Researcher: The target is a PAS domain-containing protein from Parvibaculaceae: MTKTRAARDLLAYWYRLSAGRQAPRRDEIEPRDIKRHLPEMFILELERPGVFTFRLAGTALCANYGFELRNEEFSSLWHGESRVTVTSLLERVVGNAEPVLVEFAAESMRERNVRFELLLLPLAASNGRLSRVLGCVAPLEDPFWLGTDPIVRQWTETIEVLDAEEGETIPMTERVELDVEDNPHAPPAIAFREVRPYLRLVKTDN

The starting design is a 74-residue minibinder: MEFEFSEDEPSYEELAEIIRELIKLIKEHMKDSEDGDEARFLVKAAKEYLDQDDPDASGFLYYLYDIYKELENQ

In silico complex, binder last:
């Protein structure tokens, strides 16, 4: 059962668009219908077996890690055995057309802790194959530091596989031992949000 | 048209002009196939924010710029 508004609203939207199919097509997802949750959402593409890559990631989601997630492998965010676990979950999402809810714990560069809800939803490509994933990540808490103190480790705590058909949800729980090794994708202490120069448009005669 | 970088923050009207130009350029270069799905999604999202005069439209600026630069190099 969803705990965050982002997961609840996105799951309800996904069910409506599915309209009895296994999943909606990627191109049926309209930004105006989910505008409120664009900062927390993402899209993954299955590039090859076991490899899911961010094609789109919202600004709040990227801020949690202190860098742009576009073109990064999803599994690279996960520490220890959770790397294999989330890859297996994604393969199940696209292979069985099963929505999945994950609660995960995260630790920041300054050793602060927060828990998140992660939703994973299958999407069809234009050829009908389930090779895309729509998801969102929302905090289960409201820590003041989220977005300024980057997350450097995260691991799954609970997993719930949802049946696309009403009334057949079977919770799945997984506990992973804490692994204190550094996340290889962790940015340096404070992945500085560099003051970016402002983009300007200049007309040319040519 | 060309893009350049400045230390002066644009007004909302200038921001909207930059975003509209990026949208135009992306549409001229983006593919009709599913390879263009993310670009189309971003264009629609940015348009939605502009249509509502939502100042959070600024969040699309560099994402659209990066997409355009990738397409321009093809």

How does it sit?

Modeller: All structures and binding effects here are predicted rather than measured. The binder's opening strand pairs with target Tyr198, Arg200 and Val202, with helix 1 alongside. Helix 2 lies across target Arg26, Pro31, Lys35 and Leu56, while helix 3 reaches target Arg70 and Leu199. Each step mutates the running best binder, initially this design.

Researcher: Does Phe5His+Leu42Gln weaken or strengthen the grip?

Modeller: It weakens the predicted grip, so the start stays. On the binder's strand, His5 keeps target Pro197 but loses Leu199. In helix 2, Gln42 still meets target Leu56. Both mutations put polar groups against nonpolar surface, a plausible cost, though their shares cannot be separated.

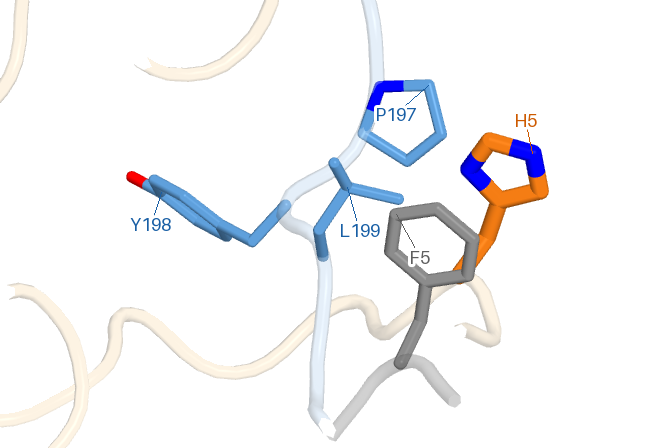
Phe5His beside target Pro197, Tyr198 and Leu199, with the old side chain gray, the new one orange and target residues blue. Dashes in these pictures mark polar contacts in a single prediction; some don't hold up in repeat predictions, and the text doesn't count them.

Researcher: How does Glu38Leu change affinity?

Modeller: It lowers predicted affinity sharply and is dropped. Glu38, in helix 2, forms a salt bridge with target Arg26 and rests against Arg55 and Leu56. Leucine cannot pair with that positive charge, which may explain the loss, but the mutant has no reliable bound structure to inspect.

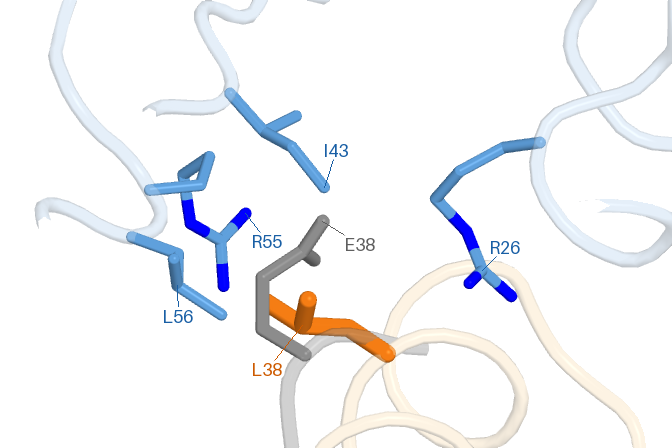
Glu38Leu with target Arg26, Ile43, Arg55 and Leu56.

Researcher: Evaluate the effect of Lys44Glu on affinity.

Modeller: Computed affinity decreases, so Lys44 stays. Either side chain at this helix 2 position touches target Pro31, but only lysine makes a salt bridge to target Glu30. Losing that attraction is the likely cost.

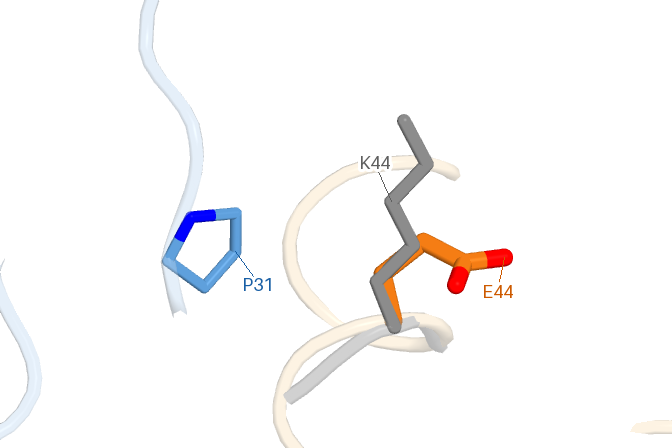
Lys44Glu near target Pro31, with the old binder laid onto the new pose.

Researcher: Asp8Glu would impair recognition of the target. True?

Modeller: Not true; predicted recognition stays steady, and Asp8 remains. This binder loop residue keeps its backbone hydrogen bond to target Arg200. The longer glutamate adds a salt bridge to that arginine, without evident benefit.

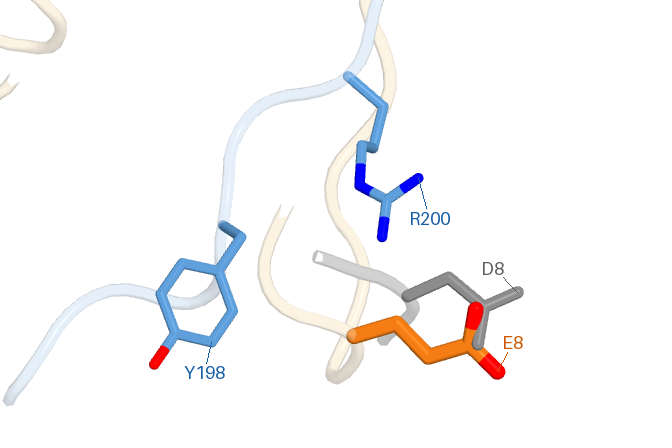
Asp8Glu with target Tyr198 and Arg200.

Researcher: Does Glu7Leu help or hurt?

Modeller: Neither, by prediction, so it is not kept. Both side chains only graze target Tyr198 from the binder's loop, presumably leaving leucine little surface to bury.

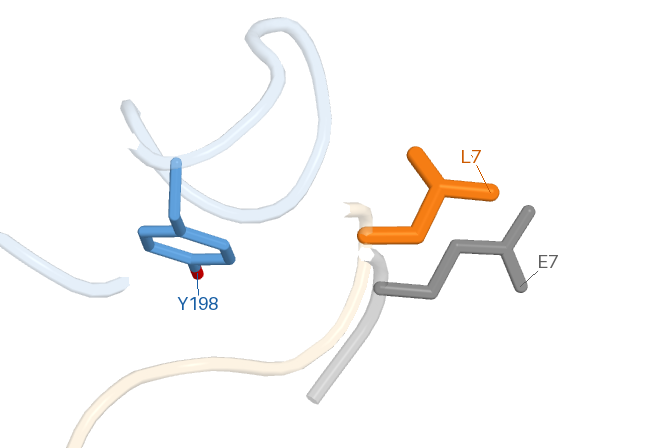
Glu7Leu near target Tyr198.

Researcher: Is the grip weaker or stronger with Leu42Gly?

Modeller: The modelled grip is weaker, and Leu42 stays. Glycine gives up the packing against target Leu56 and may also loosen helix 2. Elsewhere, hydrogen bonds to the backbones of target Ala57 and Ser126 disappear, and new salt bridges to target Arg70 and Arg196 apparently do not compensate.

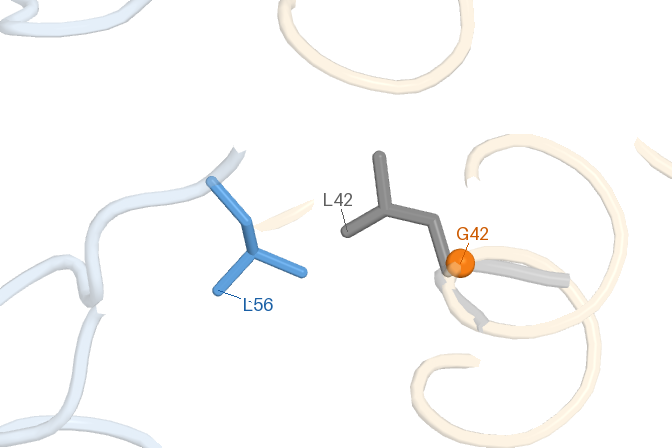
Leu42Gly beside target Leu56.

Researcher: How does Glu70Asp change affinity?

Modeller: Expected affinity is about unchanged, so the binder keeps Glu70. From helix 3, either acid forms a salt bridge with target Arg70, suggesting some freedom in length.

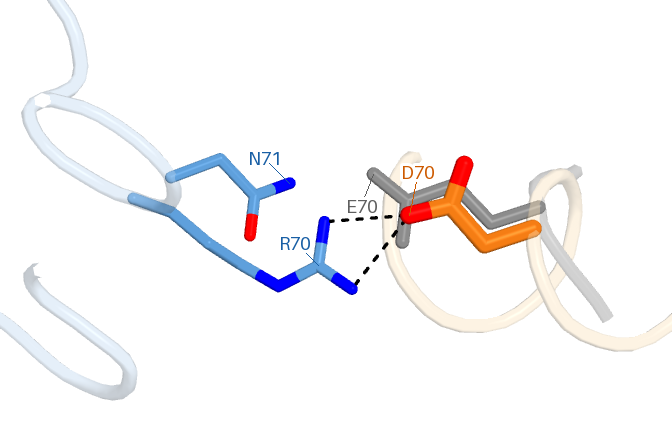
Glu70Asp with target Arg70 and Asn71.

Researcher: Evaluate Glu2Ser.

Modeller: It has no discernible effect on predicted affinity, and the start remains the running best. Serine loses a contact with target Thr204 but preserves the strand's hydrogen bond to target Val202. That bond joins two backbones, which probably explains the tolerance.

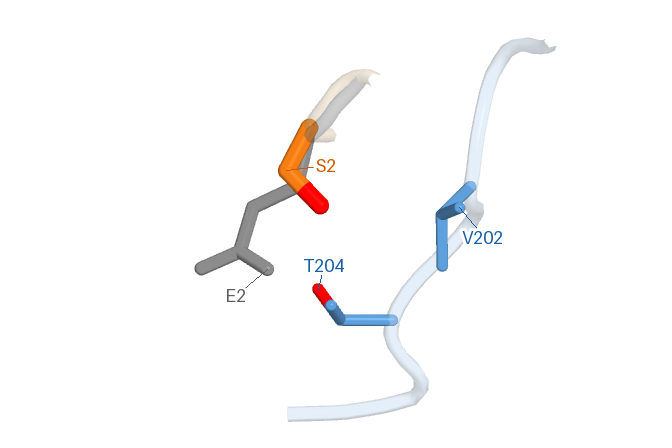
Glu2Ser beside target Val202 and Thr204.

Researcher: Glu48Met+Asp56Glu would impair recognition. True?

Modeller: Not true; predicted recognition improves, making this the running best. In helix 2, Glu48 touches only target Arg32, whereas Met48 lies against Pro31, Arg32 and Lys35. Its flexible, nonpolar chain may suit the proline ring and the carbon stems of those basic residues. Binder position 56, in helix 3, has no lasting target contact before or after. Methionine offers the more visible explanation, but neither mutation is tested alone.

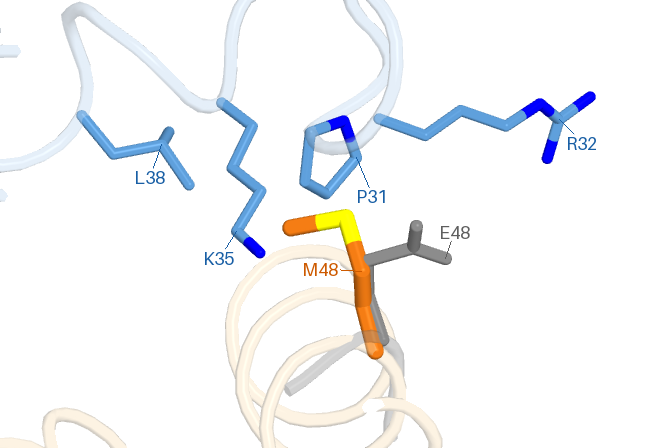
Glu48Met with target Pro31, Arg32, Lys35 and Leu38.

Researcher: Does Asp8Gln help or hurt?

Modeller: Neither, as modelled, and it is set aside. The loop's backbone hydrogen bond to target Arg200 persists. With aspartate, glutamate and glutamine faring alike, negative charge seems dispensable here.

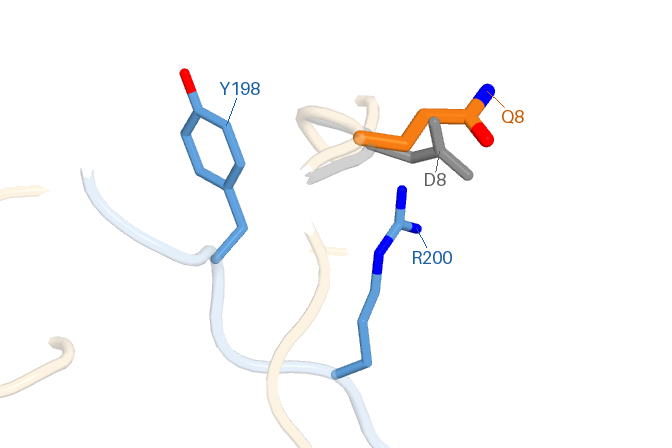
Asp8Gln with target Tyr198 and Arg200.

Researcher: Does Ile18Met weaken or strengthen the grip?

Modeller: Neither; the predicted grip is essentially unchanged, so Ile18 stays. From helix 1, both side chains nestle against target Leu199, Arg200 and Leu201. One nonpolar residue seems to stand in for the other.

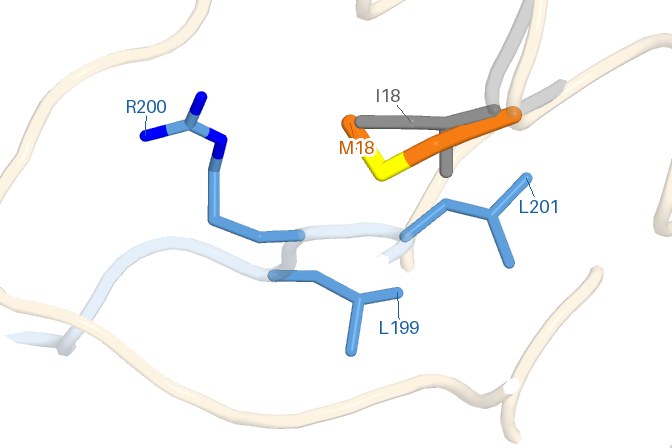
Ile18Met beside target Leu199, Arg200 and Leu201.

Researcher: How does Glu9Leu+Phe41Trp change affinity?

Modeller: Predicted affinity falls steeply, and both are discarded. Binder loop position 9 touches target Tyr198 either way. Phe41, in helix 2, sits among target Arg26, Ile29, Pro31, Leu38, Met41 and Leu56. Tryptophan trades packing against Ile29 for a hydrogen bond to its backbone, and loses Leu38 and Met41. Nearby, binder Asp37 and Glu38 lose contact with target Arg26 and Arg55, respectively, although contacts appear elsewhere. The larger ring may fit poorly, but its effect is not isolated.

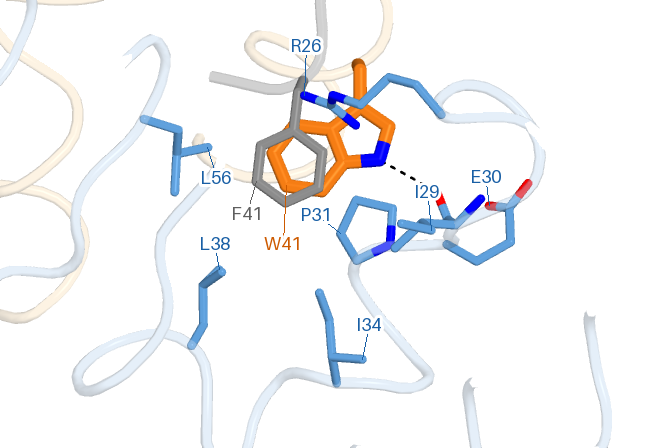
Phe41Trp among target Arg26, Ile29, Pro31, Leu38 and Leu56.

Researcher: Evaluate Ser6Gly+Glu7Leu.

Modeller: Computed affinity shows no discernible change, and neither is kept. At the end of the binder's strand, Gly6 pairs with the backbone of target Tyr198 just as serine does, while position 7 still only brushes that tyrosine. The backbone again seems to do the work.

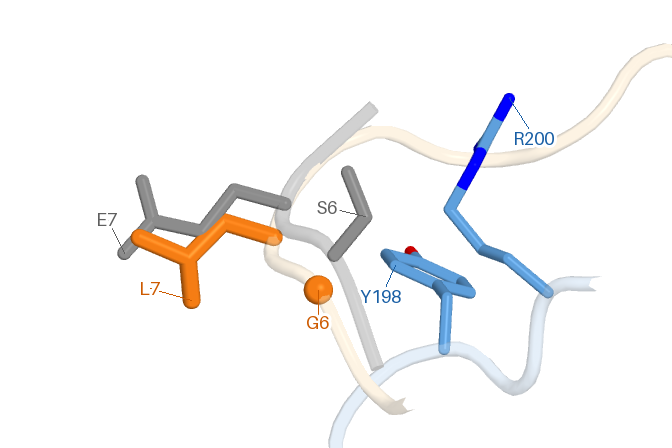
Ser6Gly+Glu7Leu with target Tyr198 and Arg200.

Researcher: Tyr49Phe would impair recognition. True?

Modeller: Not true; modelled recognition improves, and Phe49 joins the running best. This helix 2 ring keeps its contact with target Lys35 and now also reaches target Leu38. Removing the hydroxyl may let it settle better against nonpolar surface.

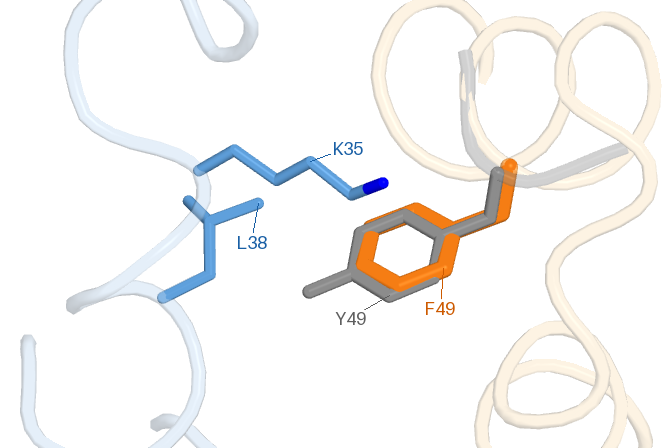
Tyr49Phe beside target Lys35 and Leu38.

Researcher: Does Lys44Asn help or hurt?

Modeller: It hurts predicted binding badly, so lysine stays. Asparagine still touches target Pro31 but loses the salt bridge to Glu30. Binder Asp37 also comes close to the like-charged target Asp27, and binder Glu34 loses its hydrogen bonds to target Ser126. Since neutral and acidic replacements both suffer, the positive charge appears to matter.

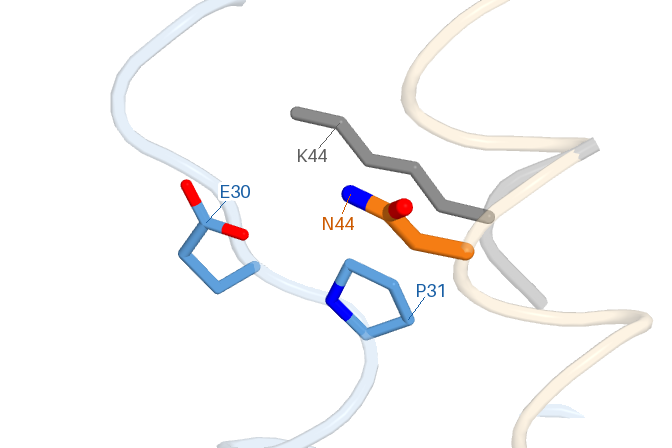
Lys44Asn with target Glu30 and Pro31.

Researcher: Is the grip weaker or stronger with Phe5Met+Glu38Tyr?

Modeller: The predicted grip is far weaker, and the pair is dropped. On the strand, Met5 retains target Pro197 and Leu199 and adds Tyr198. In helix 2, Tyr38 leans on target Arg26 and Arg55 but loses both the Arg26 salt bridge and the Leu56 contact. Given Glu38Leu, the missing charge is the likelier cause, though Met5 may contribute.

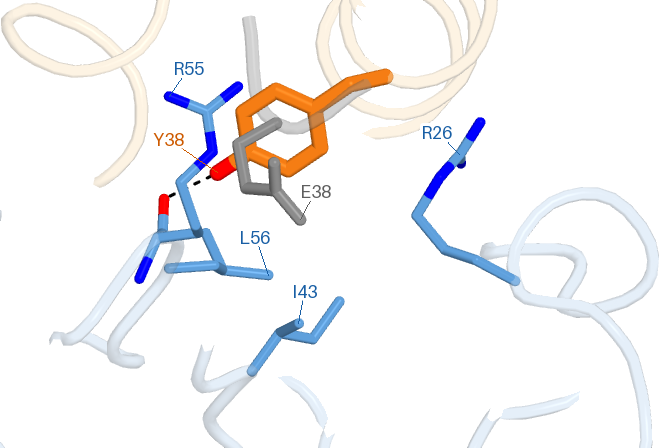
Glu38Tyr with target Arg26, Ile43, Arg55 and Leu56.

Researcher: How does Tyr63Leu change affinity?

Modeller: It raises predicted affinity and enters the running best. Just before this step, Tyr63 in helix 3 touches only target Arg70, having lost its starting contacts with Leu56 and Ala57. Leucine reaches both Arg70 and Leu56, so a smaller nonpolar side chain may fit better. Binder Glu70 also gains a hydrogen bond to target Asn71, while binder Tyr62 lets go of target Leu199.

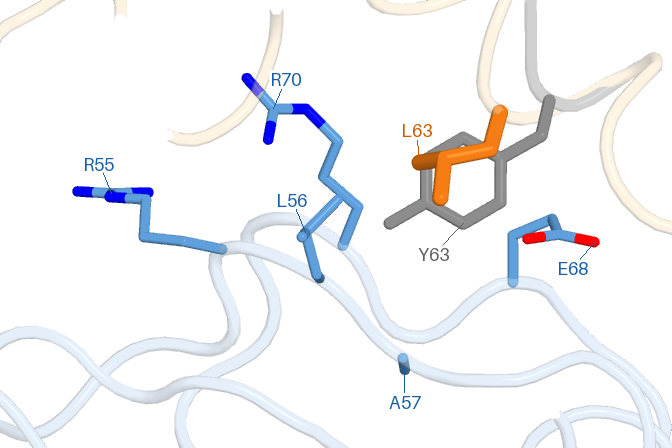
Tyr63Leu among target Arg55, Leu56, Ala57, Glu68 and Arg70.

Researcher: Which design is best overall?

Modeller: The one carrying Glu48Met+Tyr49Phe+Asp56Glu+Tyr63Leu. It is predicted to bind far better than the start, and its interface is modelled with confidence.

Its sequence is: MEFEFSEDEPSYEELAEIIRELIKLIKEHMKDSEDGDEARFLVKAAKMFLDQDDPEASGFLYLLYDIYKELENQ

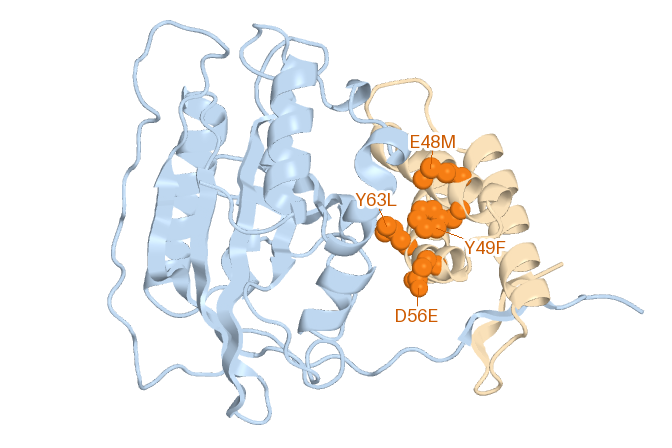
The whole final complex, with the target pale blue, the binder pale orange and side chains that differ from the start as orange spheres.

Researcher: What does this target want from a binder?

Modeller: The predictions favor nonpolar packing flanked by matched charges, chiefly along helix 2. That means binder Glu38 facing target Arg26, and binder Lys44 facing target Glu30. Binder Phe41, Leu42, Met48 and Phe49 cover the patch around target Pro31, Lys35, Leu38 and Leu56, joined by Leu63 from helix 3. The evidence for Phe41 and Met48 comes from paired mutations, so it is less direct.

The binder's strand pairs with the target's backbone, and the mutations tried at binder positions 2, 6, 7, 8, 18 and 70 make little predicted difference. The predictions argue against removing the charge at binder position 38 or 44, or the side chain at 42. More tentatively, they disfavor a larger ring at 41 and polar replacements at 5 and 42.